# Nanobody design review: the DivIB POTRA domain

The target was the POTRA domain of cell division protein DivIB from Lactobacillus delbrueckii subsp. bulgaricus.

Target sequence: ADVSTVRVLGADDLDGKSMVEVAQIKASDKVVDALRGQKKISKKLAAKYPEVASVTLSVKGLNTLNMQVHER

Starting nanobody, numbered sequentially along the chain: QVQLVESGGGMVQPGGSLRLSCAASGFRFYYATMSWVRRAPGKGPEWVSTIGGTVGTTSYADSVKGRFTISRDNAKNTLYLQMNSLKPEDTALYYCARHGIVYGDSTFSHWGQGTQVTVSS

Predicted structure:
Amino acid sequence: ADVSTVRVLGADDLDGKSMVEVAQIKASDKVVDALRGQKKISKKLAAKYPEVASVTLSVKGLNTLNMQVHER
Amino acid sequence: QVQLVESGGGMVQPGGSLRLSCAASGFRFYYATMSWVRRAPGKGPEWVSTIGGTVGTTSYADSVKGRFTISRDNAKNTLYLQMNSLKPEDTALYYCARHGIVYGDSTFSHWGQGTQVTVSS
Repeated sequence: ADVSTVRVLGADDLDGKSMVEVAQIKASDKVVDALRGQKKISKKLAAKYPEVASVTLSVKGLNTLNMQVHER
Repeated sequence: QVQLVESGGGMVQPGGSLRLSCAASGFRFYYATMSWVRRAPGKGPEWVSTIGGTVGTTSYADSVKGRFTISRDNAKNTLYLQMNSLKPEDTALYYCARHGIVYGDSTFSHWGQGTQVTVSS
């Protein structure tokens, strides 16, 4: 299923819209393909957000990705 | 508390320019996706422009492309709208708006009180 919603967990001051842009997750991407790219996505986010050590991705429902942030 | 305070509105002749400012506080401005939205007399809200947080990608309504420029100064927590080649149809109350933080949700979480722009001869 296509990615339609991205929620950020584990950090109150981070913005899911800007994180999706940094991660280069597109509306045409499938949820499973985003999960396969988790390590690259985590590296991009950690490089851009100083408070981010890593990000893990999980699926909620059909079209939602959860981004679990692990802070430094 | 989140506060958004617009300024820089006024009366200007057609073809003129104005620069709107929006002072933001109470949240991490650098990360936030921000928009300008306007409301003309007797009309509903009309989206004008958006600037993303972090990367800062911009987008514009067709009616303002080439005339308006959205920008931000993250050191001053301030959002701007440079408006050039103003037309009478640009007359409206201009609002600074913060987007909700969930990708895929197009709602605005906070609004300012607006600043009036009036374009008339």

All structures and outcomes here were predicted computationally, and none was tested by experiment.

## The CDR loops around target Lys17 and Glu21

Round 1 swapped the binder's Gly100 to Glu and Asp105 to Gln. Once both were introduced, the predicted interaction weakened sharply. Each original CDR3 residue had made a backbone hydrogen bond to target Lys17, whereas the variant could not be placed reliably. The swaps may have disturbed the loop around that lysine. The starting design remained the reference, the best so far and the basis for the next round.

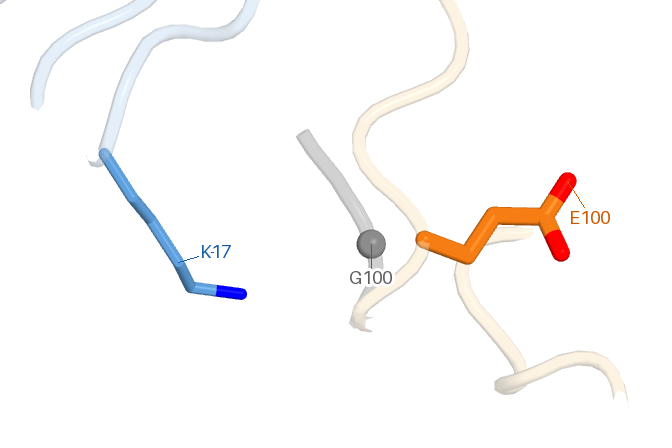
Gly100 to Glu near target Lys17, laid onto the earlier design's pose, with the old residue gray, the new one orange and target residues blue. Only one of the repeated predictions is pictured each time, with dashes for its possible hydrogen bonds; the text counts only contacts that most of the models share.

In round 2, under Ala32 to Arg and Thr57 to Tyr, predicted binding was severely impaired. Ala32 in CDR1 had grazed target Asp15, and Thr57 in CDR2 had hydrogen bonded to target Glu21. No dependable complex emerged. Both replacements were much larger, so crowding was plausible at either site, and neither was kept.

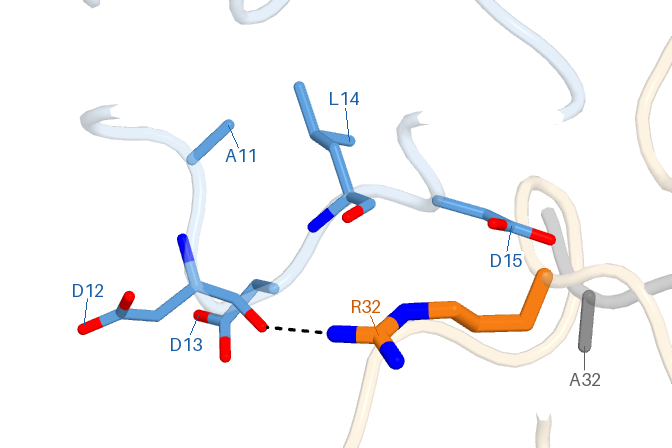
Ala32 to Arg beside the target stretch from Ala11 to Asp15.

Round 3's variant, Tyr31 to Phe with Tyr103 to Arg, was greatly impaired in modelled binding. Tyr31 had rested against target Leu14, Tyr49 and Glu51, hydrogen bonding to Glu51. Tyr103 had lain across target Ser4, Thr5, Val6, Lys17 and Val20, pairing its backbone with that of Val6. The variant's position was uncertain, but phenylalanine lacks tyrosine's hydroxyl and arginine lacks its aromatic ring, and either loss could have mattered.

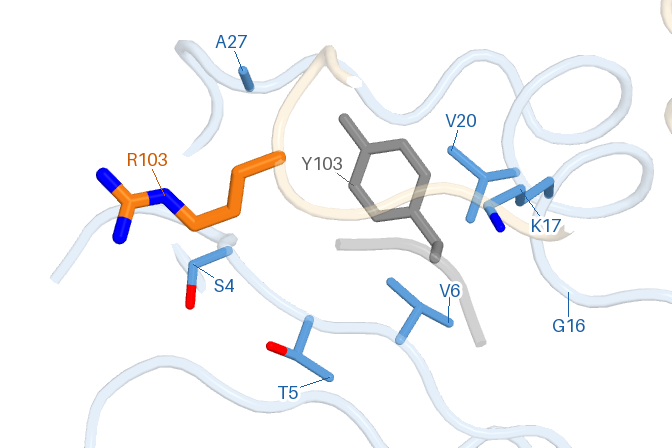
Tyr103 to Arg, laid onto the earlier design's pose, among target residues including Thr5, Val6, Lys17 and Val20.

For round 4, the Thr33 to Phe and Ile101 to Val variant was built from the reference. It was predicted to be the weaker binder. Thr33 had sat just within reach of target Asp15, Lys17 and Ser18, while Ile101 had leaned on target Asp15 and bonded backbone to backbone with Gly16. A phenyl ring may have been too large for that space, though no trustworthy pose was available to show it.

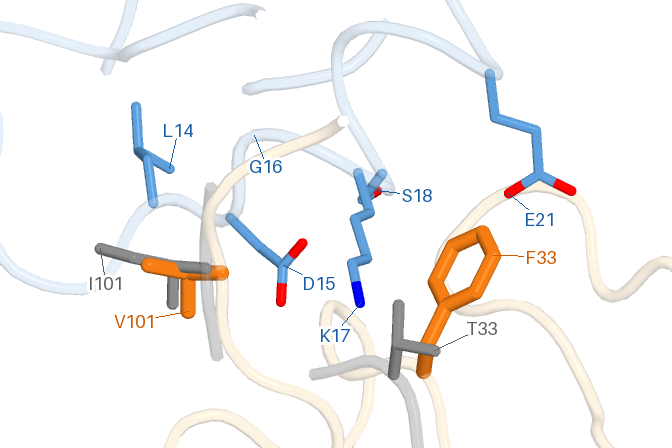
Ile101 to Val and Thr33 to Phe, with target Leu14 through Ser18 and Glu21.

Once round 5 introduced Gly52 to Thr and Gly100 to Ser, the computed interaction strengthened. Gly52 had made no lasting contact, but Thr52 both packed against and hydrogen bonded to target Glu21. Ser100 preserved the backbone bond to target Lys17. Elsewhere, binder Thr54 reached target Lys48, and binder Val102 gained a backbone bond to target Lys17. A small hydroxyl side chain suits a carboxylate, making Thr52 a likely contributor, although its effect was not isolated. This variant became the reference.

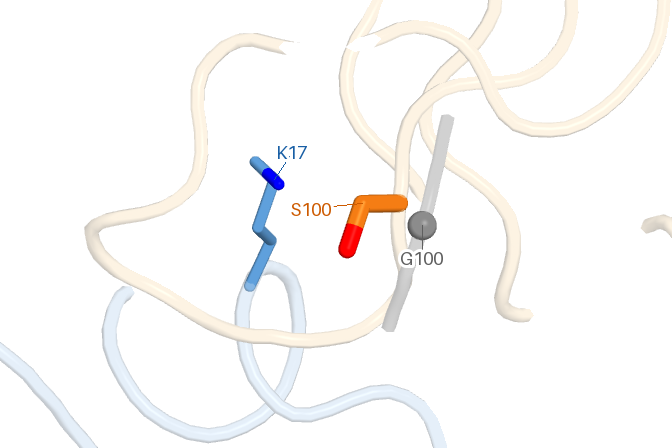
Gly100 to Ser next to target Lys17.

In round 6, under Ile101 to Asn and Ser106 to Pro, predicted binding was improved. Like isoleucine, Asn101 lay against target Asp15 and paired with the backbone of Gly16, though it lacked the backbone bond to target Lys17 seen in the reference. Position 106 made no steady contact before or after. The contacts did not explain the gain; a more polar side chain beside an aspartate, or a loop stiffened by proline, might have helped. Both swaps were carried forward.

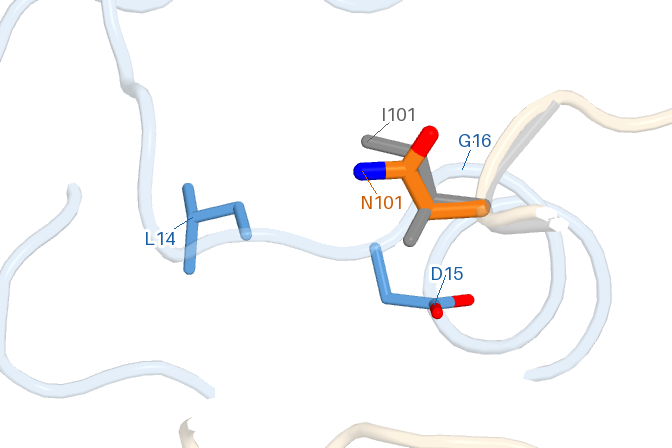
Ile101 to Asn alongside target Leu14, Asp15 and Gly16.

## CDR1 and CDR2 along the target's loops and helix

Round 7's variant, Ala32 to Asn with Thr52 to His, was heavily impaired in modelled binding. Asn32 reached the backbone of target Asp13, and binder Arg28 and Thr33 gained hydrogen bonds to the same loop. His52 still bonded to target Glu21 but no longer packed against it. Binder Val55 also left target Val22, and binder Thr54 lost its bond to target Ser18. The added polar contacts may not have compensated for a looser CDR2 fit.

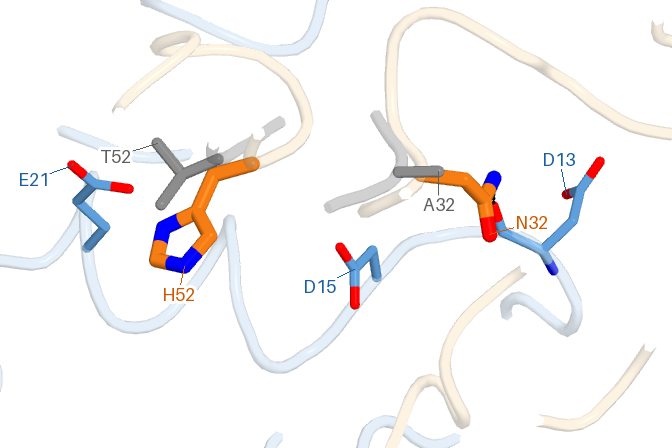
Thr52 to His and Ala32 to Asn, with target Asp13, Asp15 and Glu21.

For round 8, Thr52 to Asn and Val55 to Lys were built into the reference, giving a much weaker predicted binder. Asn52, like histidine, retained the hydrogen bond to target Glu21 without threonine's packing. Lys55 covered target Glu21 and Val22 as valine had, but formed no salt bridge. Lost packing at position 52 and an unpaired charge at position 55 were both possible costs.

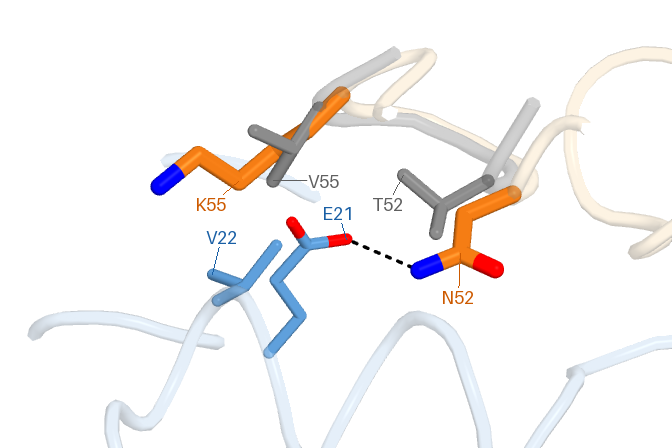
Val55 to Lys and Thr52 to Asn facing target Glu21 and Val22.

Once round 9 introduced Tyr31 to Arg and Thr57 to Phe, the computed interaction weakened greatly. The variant had no reliable docking position. It gave up the ring that had lain on target Leu14, Tyr49 and Glu51, along with the hydroxyl that had bonded to target Glu21. Phenylalanine's side chain offers a carboxylate no comparable partner.

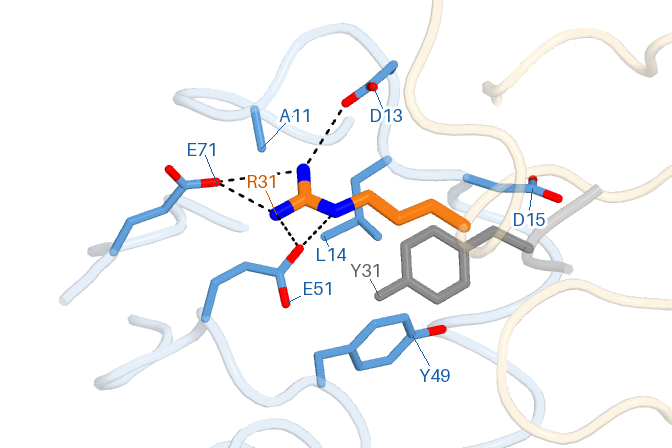
Tyr31 to Arg among target residues including Asp13, Leu14, Tyr49 and Glu51.

In round 10, under Tyr31 to Arg and Thr57 to Ser, predicted binding was again severely impaired. Ser57 maintained the bond to target Glu21. Arg31 formed salt bridges with target Asp13 and Glu51 and stayed against Leu14, but lost the packing on Tyr49 and Glu51. Meanwhile binder Arg28 lost its own salt bridge to target Glu51, although binder Thr33 gained bonds to target Asp15 and Ser18. Arginine seemingly sacrificed aromatic packing while competing with a neighbor for the same acid.

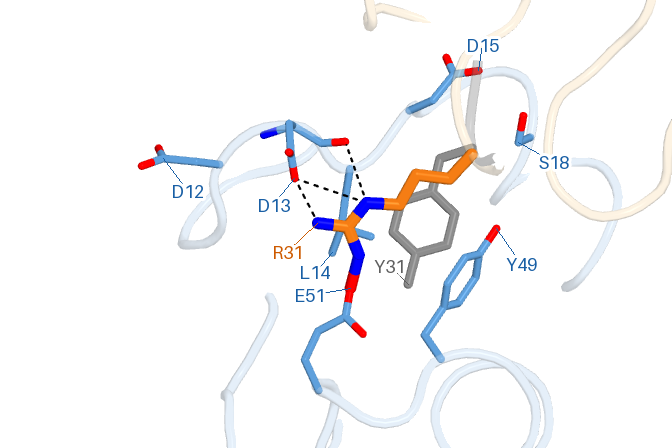
Tyr31 to Arg with target Asp12 through Asp15, Ser18, Tyr49 and Glu51.

## CDR3 and the target strand from Thr5 to Arg7

Round 11's variant, Val55 to Arg with Tyr103 to Asn, was far poorer in modelled binding. Val55 had rested on target Glu21 and Val22, and Tyr103 had spanned the target's strand at Val6 and helix at Val20. No convincing arrangement was found. Both swaps put strongly polar groups at packing positions, and asparagine was probably too short to cover the same surface as tyrosine.

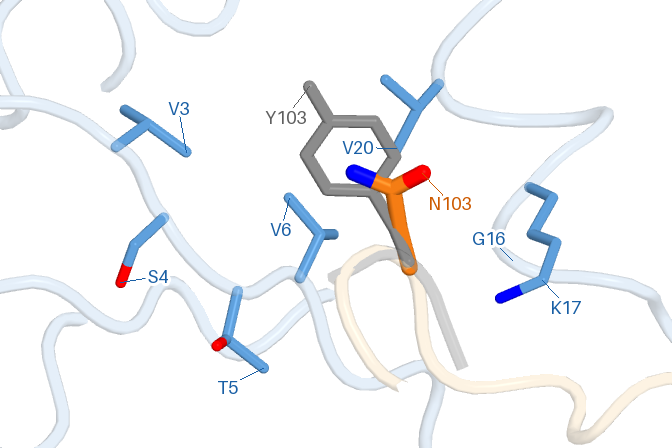
Tyr103 to Asn near target Val3 through Val6, Gly16, Lys17 and Val20.

For round 12, the Val102 to Glu and Thr107 to Tyr variant was built from the reference, still the round 6 design. It was predicted to be much the weaker binder. Where valine had only skimmed the strand, Glu102 packed against target Thr5 and Arg7 and formed a salt bridge with the latter. Tyr107 lost threonine's faint contact with target Lys17. Binder Thr33, Ser100 and Asn101 gained hydrogen bonds, while Thr54 lost its bond to target Ser18. These mostly favorable-looking contacts did not account for the drop.

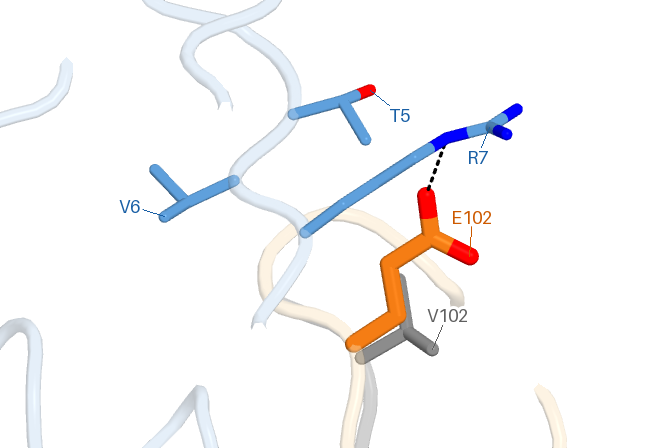
Val102 to Glu beside target Thr5, Val6 and Arg7.

## The target's acidic loop and the surrounding surfaces

Once round 13 introduced Tyr30 to Glu and Ala32 to Lys, the predicted interaction strengthened. Tyr30 had only brushed target Lys48, and Glu30 had no steady partner. Lys32 extended well beyond alanine's reach, lying along target Asp15 and hydrogen bonding to the backbone of Asp13 and Leu14. A flexible, positively charged donor plausibly suited this acidic loop, though the swaps were not tested separately.

Binder Thr33 also settled against target Lys17, and binder Gly53 gained a backbone bond to target Ser18. Binder Thr54 lost its bond to that serine and binder Val55 left target Val22, so those losses, also seen in round 7, were not necessarily damaging. This variant became the reference.

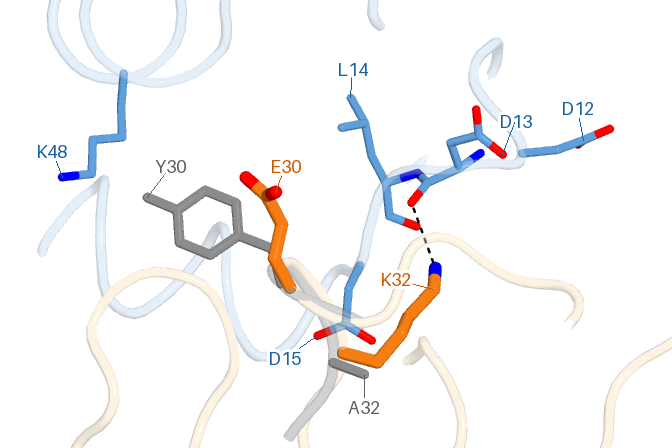
Ala32 to Lys and Tyr30 to Glu, with target Asp12 through Asp15 and Lys48.

In round 14, under Thr57 to Val and Gly104 to Asp, computed binding was greatly impaired. The variant could not be positioned with confidence. Valine matches threonine's shape but cannot supply its hydrogen bond to target Glu21. Gly104 had made only glancing contact with target Ser4, yet aspartate could have crowded that spot or restricted the bend of CDR3.

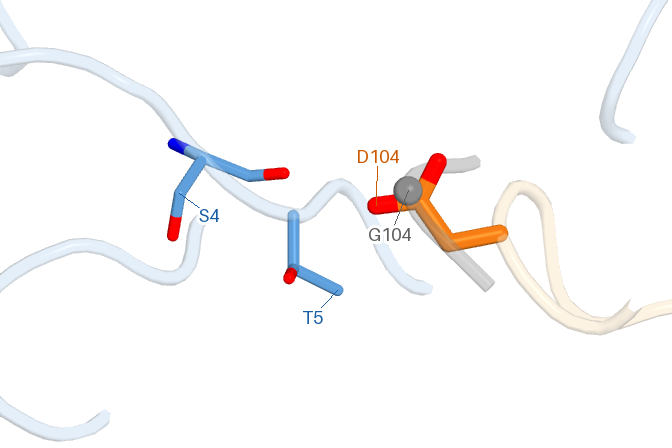
Gly104 to Asp near target Ser4 and Thr5.

Round 15's variant, Tyr31 to Arg with Tyr103 to Asp, was impaired in predicted binding. This time Arg31 packed against both target Leu14 and Tyr49 and formed a salt bridge with Glu51. Asp103 touched only target Val6, losing tyrosine's wider coverage and its backbone pairing. Binder Ser100 also lost its bond to target Lys17, and binder Asn101 came away from target Asp15. A loosened CDR3 was a plausible cause, despite new contacts between binder Arg28 and target Asp13.

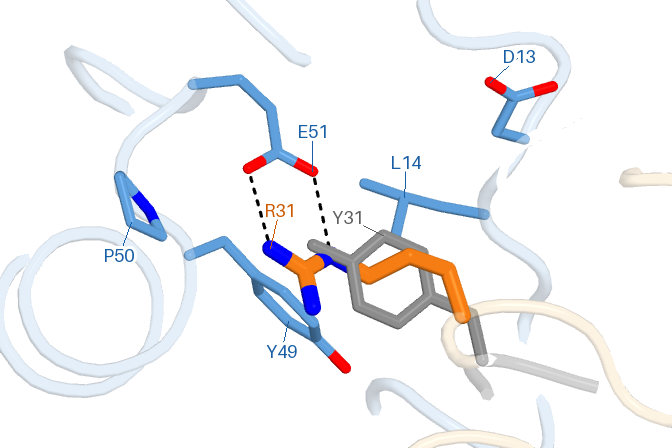
Tyr31 to Arg amid target Asp13, Leu14, Tyr49, Pro50 and Glu51.

For round 16, Tyr31 to Leu and Tyr103 to Leu were built into the reference, yielding a far weaker binder in the prediction. No credible pose remained. Leucine is hydrophobic but has neither a flat ring nor a hydroxyl. This suggested that hydrophobicity alone was insufficient on at least one of the two target patches, around Leu14 and Tyr49 or around Val6 and Val20.

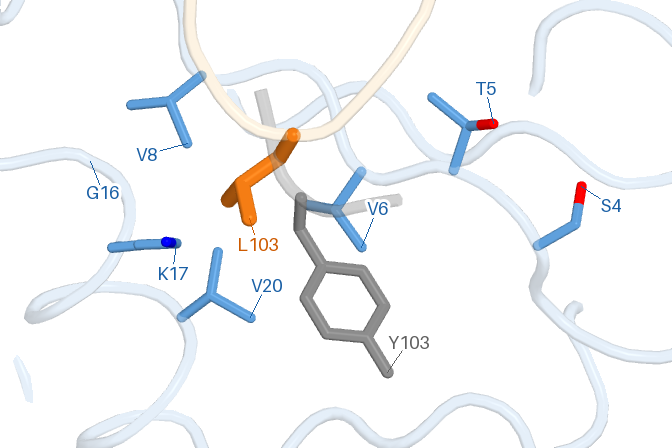
Tyr103 to Leu among target residues including Ser4, Thr5, Val6, Lys17 and Val20.

Once round 17 introduced Thr54 to Phe and His99 to Gly, the modelled interaction weakened sharply. Phe54 stayed against target Lys48 and Tyr49 but lost threonine's contact with Val22 and hydrogen bond to Tyr49. Gly99 scarcely reached target Lys17, on which histidine had rested, and binder Val102 lost its backbone bond to that lysine. These losses apparently outweighed new polar contacts from binder Arg28, Thr33 and Asn101 to the acidic loop, and the reference stood.

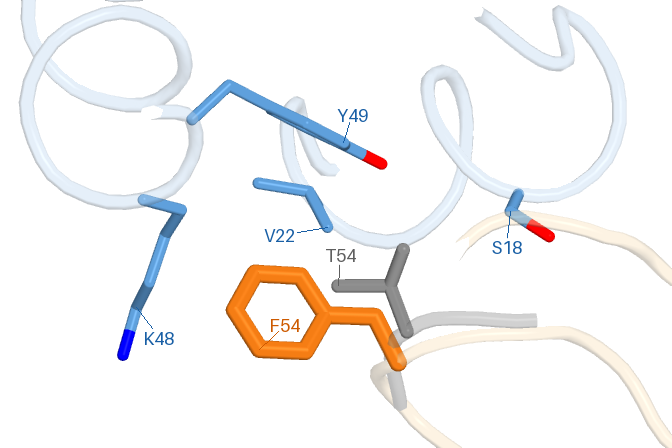
Thr54 to Phe with target Ser18, Val22, Lys48 and Tyr49.

## The interface as a whole

The best design overall came from round 13. It carried Tyr30 to Glu, Ala32 to Lys, Gly52 to Thr, Gly100 to Ser, Ile101 to Asn and Ser106 to Pro. Its interface was modelled confidently, and its predicted binding was far better than that of the start.

Final sequence: QVQLVESGGGMVQPGGSLRLSCAASGFRFEYKTMSWVRRAPGKGPEWVSTITGTVGTTSYADSVKGRFTISRDNAKNTLYLQMNSLKPEDTALYYCARHSNVYGDPTFSHWGQGTQVTVSS

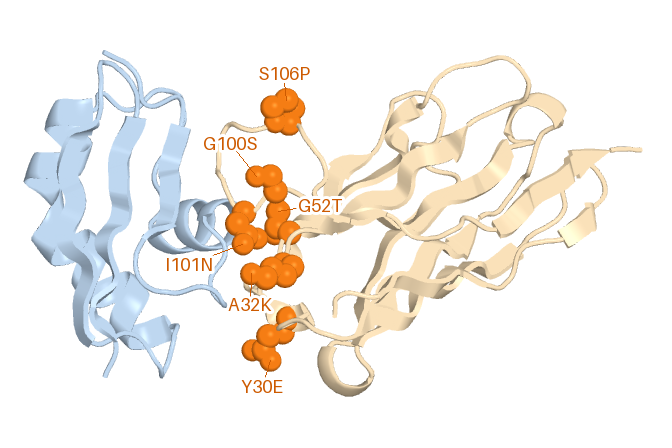
The whole final complex, with the target pale blue, the binder pale orange and side chains that differ from the start as orange spheres.

Because every round paired two swaps, preferences at single positions remained inferences. The predictions favored tyrosine at binder positions 31 and 103, the first covering target Leu14, Tyr49 and Glu51, the second spanning target Ser4 to Val6, Lys17 and Val20. Every variant that replaced either fared worse. Next to Tyr31, they favored a long, positively charged donor, Lys32, reaching the backbone of the target's acidic loop.

In CDR2, the predictions favored compact side chains: threonines at 52 and 57 to hydrogen bond with target Glu21, valine at 55 to pack against it, and threonine at 54 to fit among target Val22, Lys48 and Tyr49. In CDR3, they favored enclosing target Lys17, with binder His99 packed against it and backbone bonds from binder Ser100, Val102 and Asp105, while Asn101 paired with the backbone of target Gly16.

The predictions disfavored variants with bulky or long charged residues at those CDR2 positions, and those with new acids in CDR3 at 100, 102, 103 or 104. Extra salt bridges and hydrogen bonds repeatedly appeared in weaker predicted binders. The favored designs added polar contacts while keeping both anchoring tyrosines and the small CDR2 side chains in place.